An arginine on a short helix of the target, a host attachment protein from a Gammaproteobacteria bacterium, sat in the middle of the binding site. It offered a positive tip for polar partners and a long stem for nonpolar ones. Every structure and binding outcome here was predicted by computation, and none was measured.

Target sequence: MSGYTIFVADTRHATVFELTQPGAPPRALETLENPFTARHDRDLGADAPGSVVMRTGRDGGGAGSRRTSFQARRSHKQHAVEQFARQLAERITLAARDNHGKGLVLVAAPRFLAEVRSHLPKSAQQHIVREVPRDLAGLPAAALQHRLAEALQPMND

Starting sequence of the 67-residue minibinder: SDELDYIFRQYMGGFDLSPEEFRRARRIFERAVDAVGFTPGPIDFDEFLRRFDRVHEAYEALEREEQ

The predicted pose of the binder on its target:
């Protein structure tokens, strides 16, 4: 058995790994960058997800449905994420065609995983032997190896 | 509660949200979870992982309604 091709992604980056067996060290083959957000962070005023819980002091009233600069900024970010998910899905589809007996594994946080999968043809989806709905893209190599070993263990019958 | 907040952060992992975007998305997510109908009590993360596709489908539908 040829092993696995593993896509570990978030909304900005994806790394393609080869893994000969669960528990082995994954070997990076390729890195994909989101070209739609590949600007310097200072242009965007980067906020870490943990820090975005700050309140703006605005309470209710007209929120959410208004067309404002808020919606314009959200639209640009949503488009960048969608385009990268489409780009990544194209790369996964190529890997599915050149499978060579390898199982495909997709690793991403649940919402981004769903976005990527929505752009995959069913024929490519059938080559995905495991989905890992966790954001592992920022892990050091040893931690990633451990998490992939856990995720790829056989399921109980 | 704390379980729902944790699960929401896992669902949206890696997305760059302003505080206003976070509050809106969190509210929609709670409605989506309610619409899917999880086991009563504190939401279980393993149940969420098994059913996140249904939650995501509900989330998108509810997000469109709020436009």
């Amino acid at each position: 058995m040829s092993g696995y091709t593993i896509f570990v992604a978030d909304t900005r980056h994806a790394t393609v790994f080869e893994l000969t067996q669960p528990g082995a060290p994954p070997r990076a083959l390729e890195t994909l960058e989101n070209p739609f957000t590949a600007r310097h962070d200072r242009d965007l005023g980067a906020d870490a997800p943990g820090s975005v819980v700050m309140r703006t002091g605005r309470d209710g009233g007209g929120a959410g449905s208004r067309r404002t600069s808020f919606q314009a900024r959200r639209s640009h970010k949503q488009h960048a994420v969608e385009q990268f998910a489409r780009q990544l899905a194209e790369r996964i589809t190529l890997a599915a065609r050149d499978n060579h007996g390898k199982g495909l594994v997709l690793v991403a946080a649940p919402r981004f995983l769903a976005e990527v999968r929505s752009h995959l043809p069913k024929s490519a989806q059938q080559h995905i032997v495991r989905e890992v709905p966790r954001d592992l893209a920022g892990l050091p190599a040893a931690a990633l190896q451990h998490r992939l070993a856990e995720a790829l263990q056989p399921m109980n019958d | 509660s704390d379980e729902l907040d944790y699960i929401f952060r896992q669902y949206m992992g890696g997305f760059d949200l302003s505080p206003e975007e976070f509050r809106r998305a969190r509210r929609i997510f709670e409605r989506a979870v309610d619409a899917v109908g999880f086991t009563p009590g504190p939401i279980d993360f393993d149940e969420f992982l098994r059913r996140f596709d249904r939650v995501h489908e509900a989330y998108e539908a509810l997000e469109r309604e709020e436009q």

That arginine was the target's R111. The binder's first helix and following loop lay against it, its second helix faced the target's F70, R74 and K77, and its third crossed the target's P110 and P133. Each design changed the running best, initially the starting sequence.

The first design made Y6N in helix 1, where the tyrosine grazed target R134. It ranked worse. The asparagine found no lasting partner, the binder moved, and its F52 lost target P133. The ring may have helped seat the binder despite its light contact.

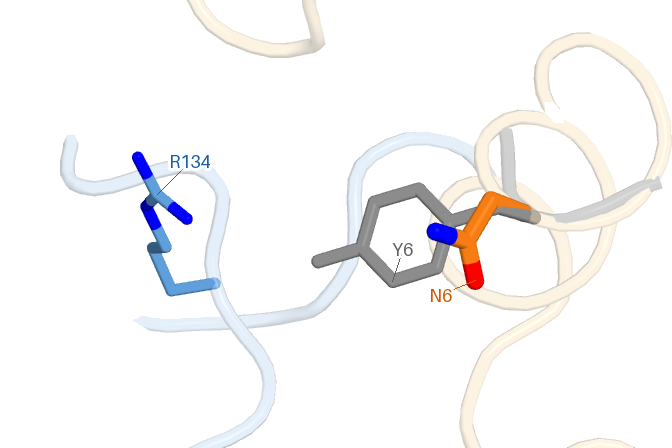
Y6N near target R134, with the old side chain gray, the new one orange and target residues blue. The close-ups each come from a single predicted structure, whose polar contacts are dashed; only those that persist from model to model count as bonds in the text.

Next came E21L and R23H in helix 2, with Y59M in helix 3. E21 lay against target F70 and R74 and formed a salt bridge with K77, R23 had no regular partner, and Y59 brushed target R111. Predicted binding was far weaker, with no reliable placement of the binder. Losing an acid beside basic residues was a plausible, unisolated cause.

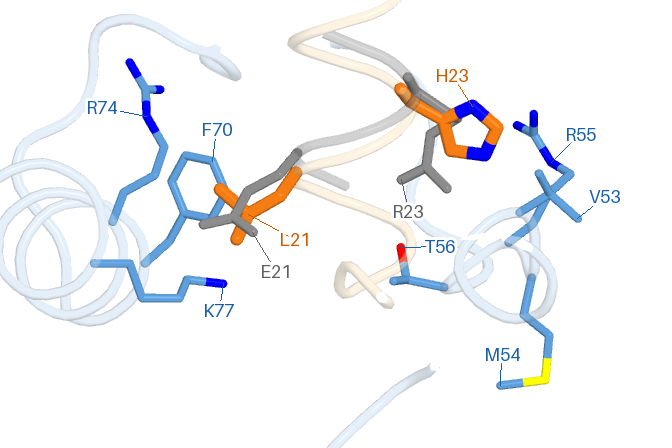
E21L and R23H overlaid on the earlier pose, near target F70, R74 and K77.

E20D shortened a helix 2 glutamate that rested on target F70. The design ranked about the same and was not kept. The binder shifted and the aspartate held no contact, suggesting that this one mattered little.

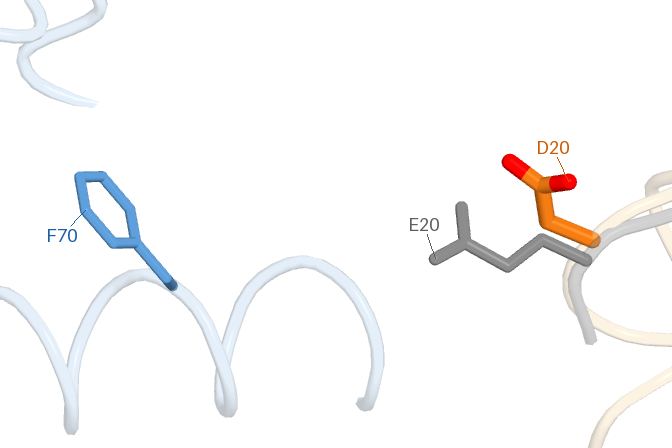
E20D beside target F70.

E63N replaced a helix 3 glutamate that bridged to target R74 and R111. Predicted binding was essentially unchanged. The asparagine made no lasting contact, but the binder moved and its E60 paired with R111, perhaps compensating.

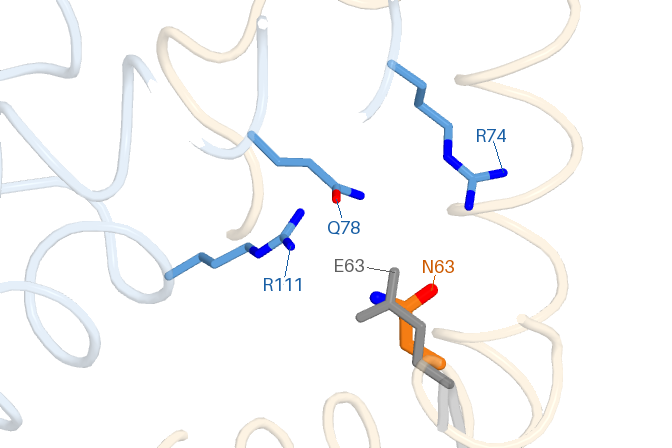
E63N with target R74, Q78 and R111.

R24E reversed a helix 2 charge that sat close to the like charge of target R74. It underperformed in silico. The binder shifted and the glutamate found no stable partner. The contacts did not explain the loss.

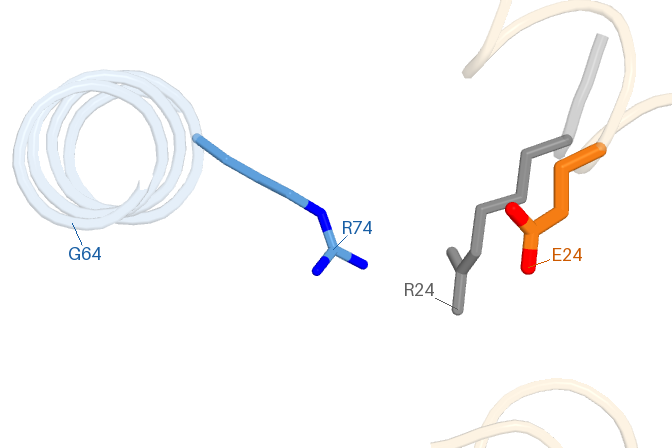
R24E near target G64 and R74.

The next design combined F15Y, P19E and F52L. The loop residue F15 nestled among target T11, V81, R111 and F112. P19 in helix 2 touched target V52 and M54, and F52 in helix 3 covered target P110, L113 and P133. It ranked about level with the running best, which stayed. Y15 kept the same neighbors, E19 had none, and L52 met target P110 and A114. In the altered pose, binder H56 and E63 hydrogen-bonded to target E115 and Q78 respectively, and Y59 settled on R111. Gains and losses may have canceled.

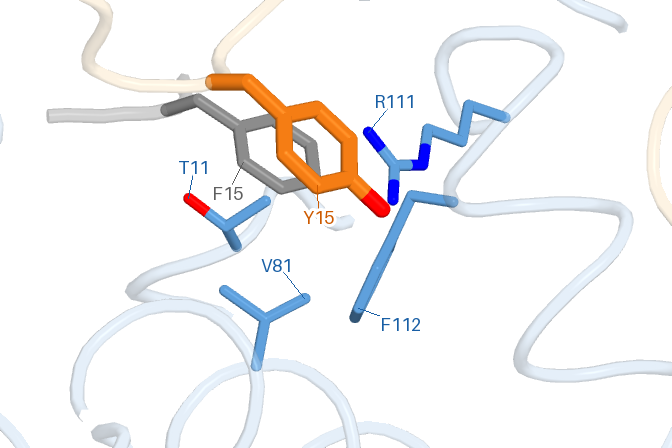
F15Y among target T11, V81, R111 and F112.

F45M, F48L and F52L replaced helix 3 rings that lay, respectively, on target R134, on P110, and across P110, L113 and P133. This design was predicted to bind far worse. The binder moved, M45 only skimmed R134, L48 lost contact, and L52 retained just P110. Aromatic faces stack well on prolines, and removing these together probably left that surface poorly covered.

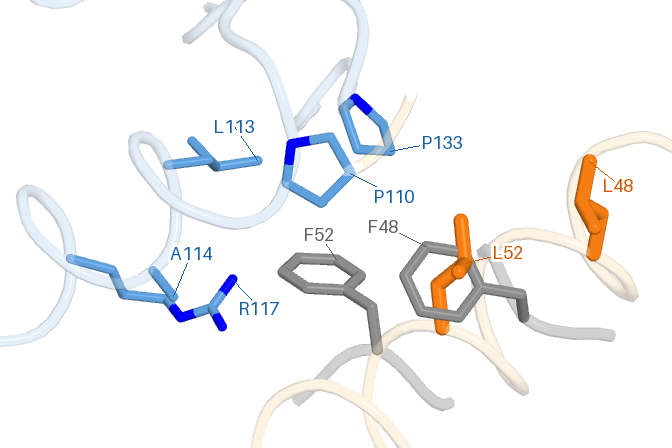
F52L and F48L near target P110, L113 and P133.

Y11F, F22Y and E63F followed. Y11 in helix 1 leaned on target R111 and shared a backbone hydrogen bond with it, F22 in helix 2 had no regular target partner, and E63 paired with target R74 and R111. The design ranked far worse, and its position on the target was uncertain. E63 had already proved replaceable by asparagine, but a bulky ring there, or either other change, could have been responsible.

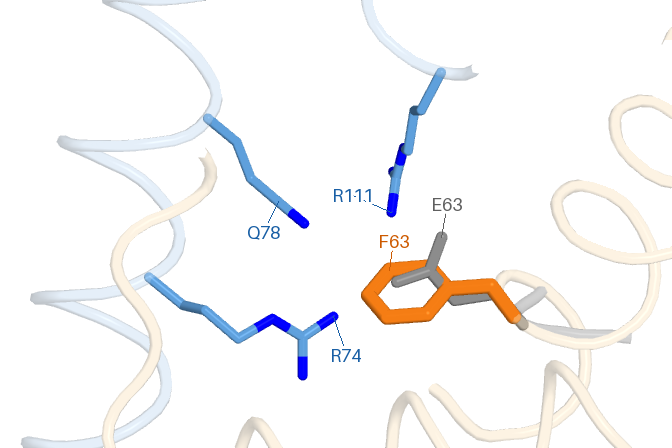
E63F overlaid on the earlier pose, with target R74, Q78 and R111.

Another design joined R23E, R24E and E60V. R23 lacked a target partner, while R24 and helix 3's E60 sat near like charges, target R74 and E115 respectively. Predicted binding was weaker. In the shifted pose, E24 bridged to R74 and binder Y59 rested on R111, while E23 and V60 held no contacts. Better charge matching on paper was not enough.

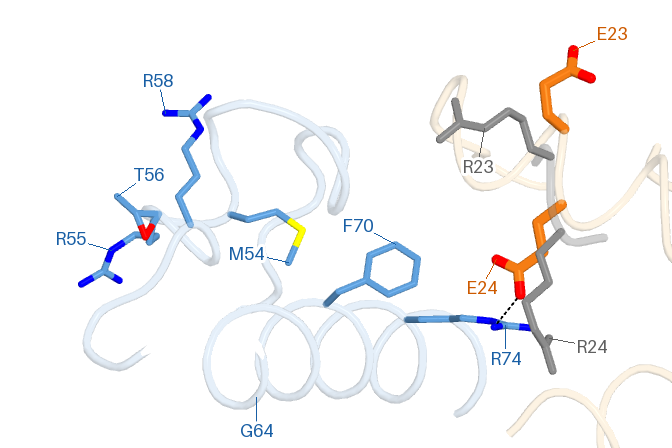
R24E and R23E near target M54, R55, F70 and R74.

R24E then appeared with F45Y and E66A. R24 was near target R74, F45 lay on target R134, and E66, late in helix 3, had no consistent contact. The design ranked worse. The binder moved and E24 again paired with R74, but Y45 only grazed target P133 and A66 stayed unengaged. With or without that salt bridge, R24E had accompanied a loss, so the arginine may have served the binder's own structure.

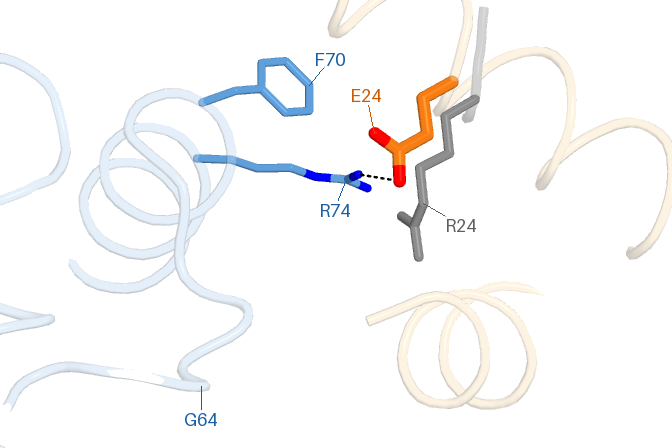
R24E with target G64, F70 and R74.

F15Y on its own added a hydroxyl to the loop ring lying among target T11, V81, R111 and F112. It outperformed the starting sequence in silico and became the running best. The pose adjusted, but the ring kept its neighbors. A hydroxyl might suit the pocket's polar rim, though no new hydrogen bond showed this. The result hinted that P19E and F52L together had masked a benefit earlier.

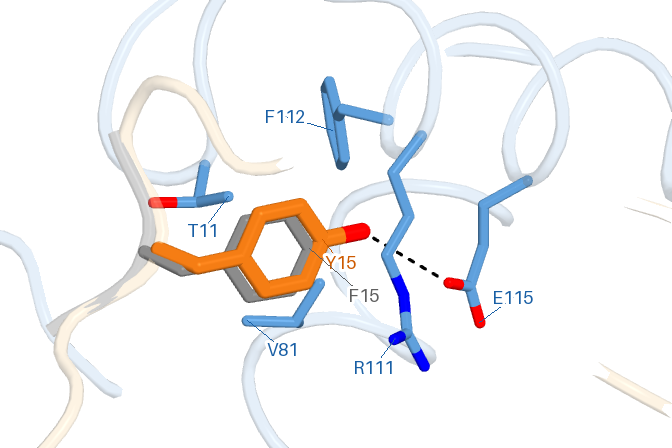
F15Y with target T11, V81, R111, F112 and E115.

On that background came S18D, F45L and H56N. The loop's S18 lightly touched target F70 and K77, F45 rested on target R134, and helix 3's H56 now lay only on target A114. Predicted binding was stronger, and all three changes were carried into the running best. D18 formed a salt bridge with target R73, L45 just brushed R134, and N56 kept A114 while hydrogen-bonding to R111. Binder Y11 also gained a hydrogen bond to R111, and E21 settled against K77. The added polar pairings probably helped, though no single change could be credited.

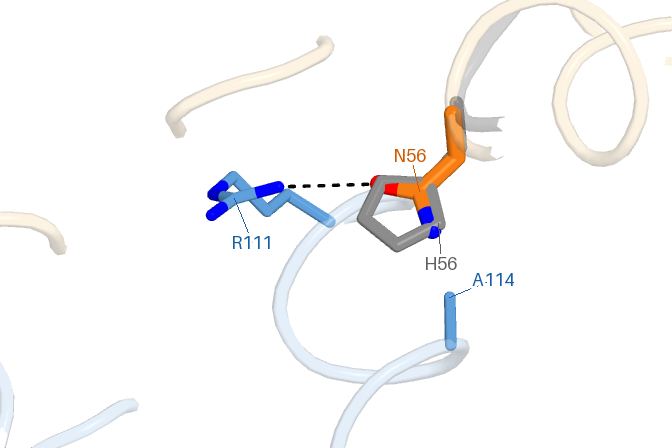
H56N with target R111 and A114.

The next changes were Y15H, R24K and Y59W. Y15 occupied the pocket by target F112, R24 remained near target R74, and Y59 lay on target R111. The design underperformed by a wide margin in silico. H15 kept the pocket contacts and hydrogen-bonded to target E115, K24 had no partner, and W59 stayed on R111. Despite some new contacts elsewhere, binder E21 lost target K77 and F48 lost target P110, which may have outweighed the gains.

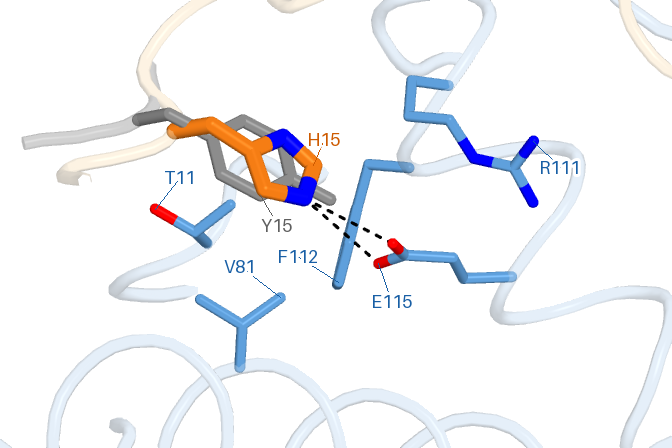
Y15H with target T11, V81, R111, F112 and E115.

Y6L, Q10F and E21S were tried together. In helix 1, Y6 grazed target R134 and Q10 grazed target A109, P110 and R134, while E21 lay on target F70 and bridged to K77. The design ranked far worse. L6 lost contact, F10 pressed against P110 and R134, and S21 only skimmed target R74 and Q78. Binder F48 lost P110, and Y11 lost its added hydrogen bond to R111. The missing acid or crowding by the new ring could have contributed.

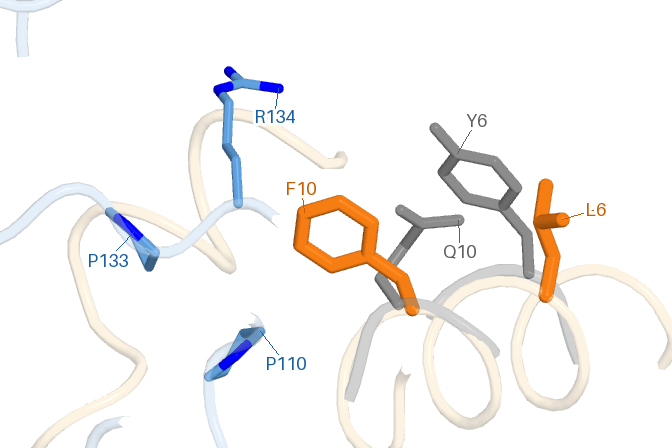
Q10F and Y6L near target P110, P133 and R134.

Y15R, R24Y and F52Q changed the pocket tyrosine, the arginine near target R74, and the ring covering target P110 and P133. Predicted binding was much weaker, and no dependable binding position emerged. A positive charge beside target R111 and a polar amide over the prolines were both plausible mismatches.

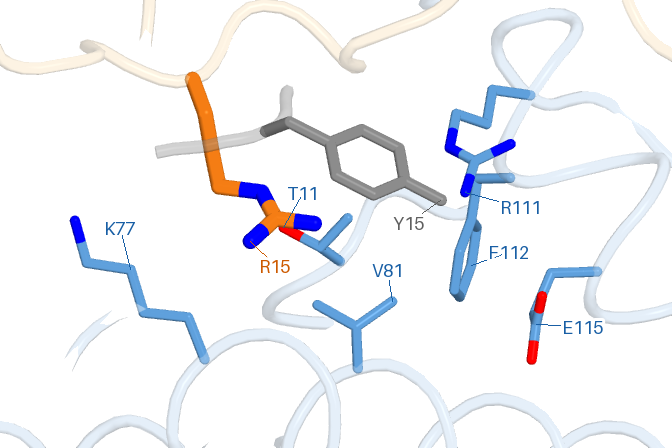
Y15R overlaid on the earlier pose, near target T11, V81, R111 and F112.

Y11L changed only the tyrosine that leaned on target R111 and held it through backbone and side-chain hydrogen bonds. The design was predicted to bind far worse and could not be placed reliably. Leucine kept nonpolar bulk but lacked the flat ring and hydroxyl, so greasiness alone was apparently insufficient.

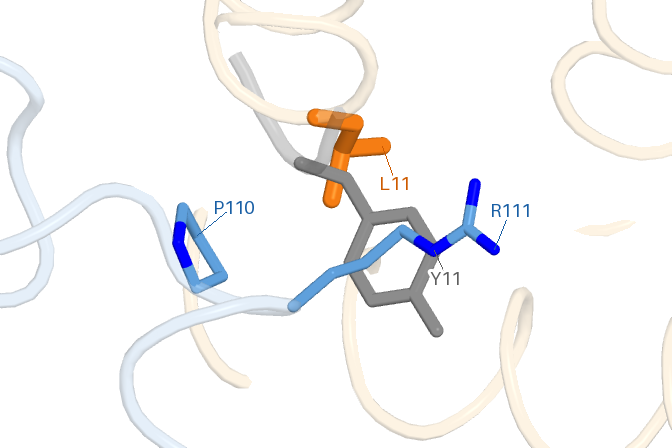
Y11L beside target P110 and R111.

Y11E put an acid in place of that same tyrosine against target R111. It ranked far worse, again without a trustworthy pose. Opposite charge evidently could not replace the tyrosine's fit, which probably also supported the backbone hydrogen bond.

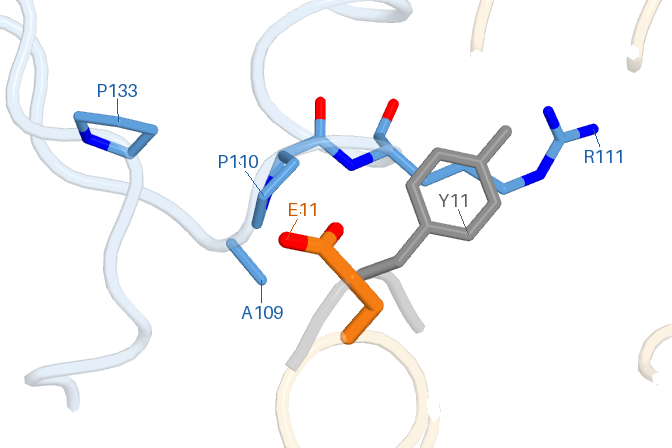
Y11E overlaid on the earlier pose, near target A109, P110, R111 and P133.

D18E, F52I and D53Q altered the loop aspartate paired with target R73, the ring on target P110 and P133, and a helix 3 aspartate paired with target R117. Predicted binding was far weaker. E18 switched to target K77, I52 kept only P110, and Q53 had no partner. Binder E21 lost K77 and F48 lost P110, although Y11, Y15 and D16 gained contacts. The longer acid may have displaced E21 while the helix 3 changes loosened the other side.

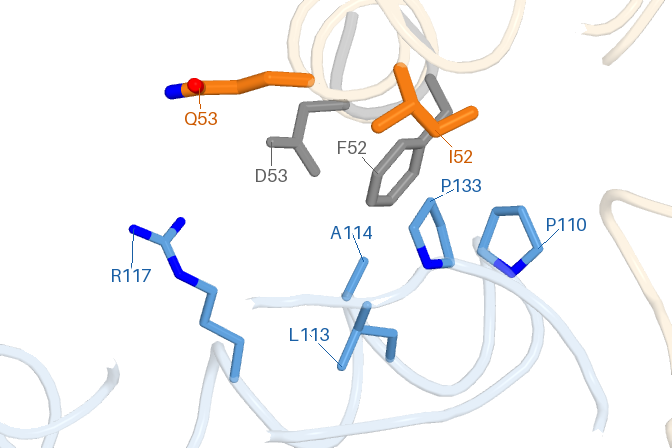
F52I and D53Q near target P110, R117 and P133.

The overall best design carried F15Y, S18D, F45L and H56N. It ranked far better than the start, with a confidently predicted interface.

Final sequence: SDELDYIFRQYMGGYDLDPEEFRRARRIFERAVDAVGFTPGPIDLDEFLRRFDRVNEAYEALEREEQ

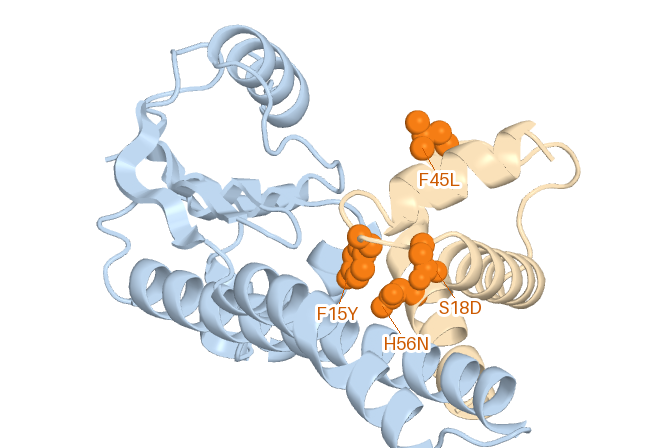
The final complex, with the target pale blue, the binder pale orange and the changed side chains as orange spheres.

Overall, the predictions favored surrounding target R111 with aromatic and polar groups. The clearest single-change evidence supported tyrosine at binder position 11, over leucine or glutamate, and tyrosine at 15, over phenylalanine. Binder M12, N56, Y59 and E63 completed that surround, although E63 was replaceable. On either side, the favored design placed F48 and F52 on the target's prolines, and acids at 16, 18, 21 and 53 against target K77, R73 and R117. Support for those positions came from contacts and combined changes, so it was less certain.

The predictions argued against Y6N, against R24E despite its inviting charge, and against stripping the helix 3 rings together. They also disfavored designs that gained new contacts while losing E21's bridge to target K77 and F48's hold on target P110.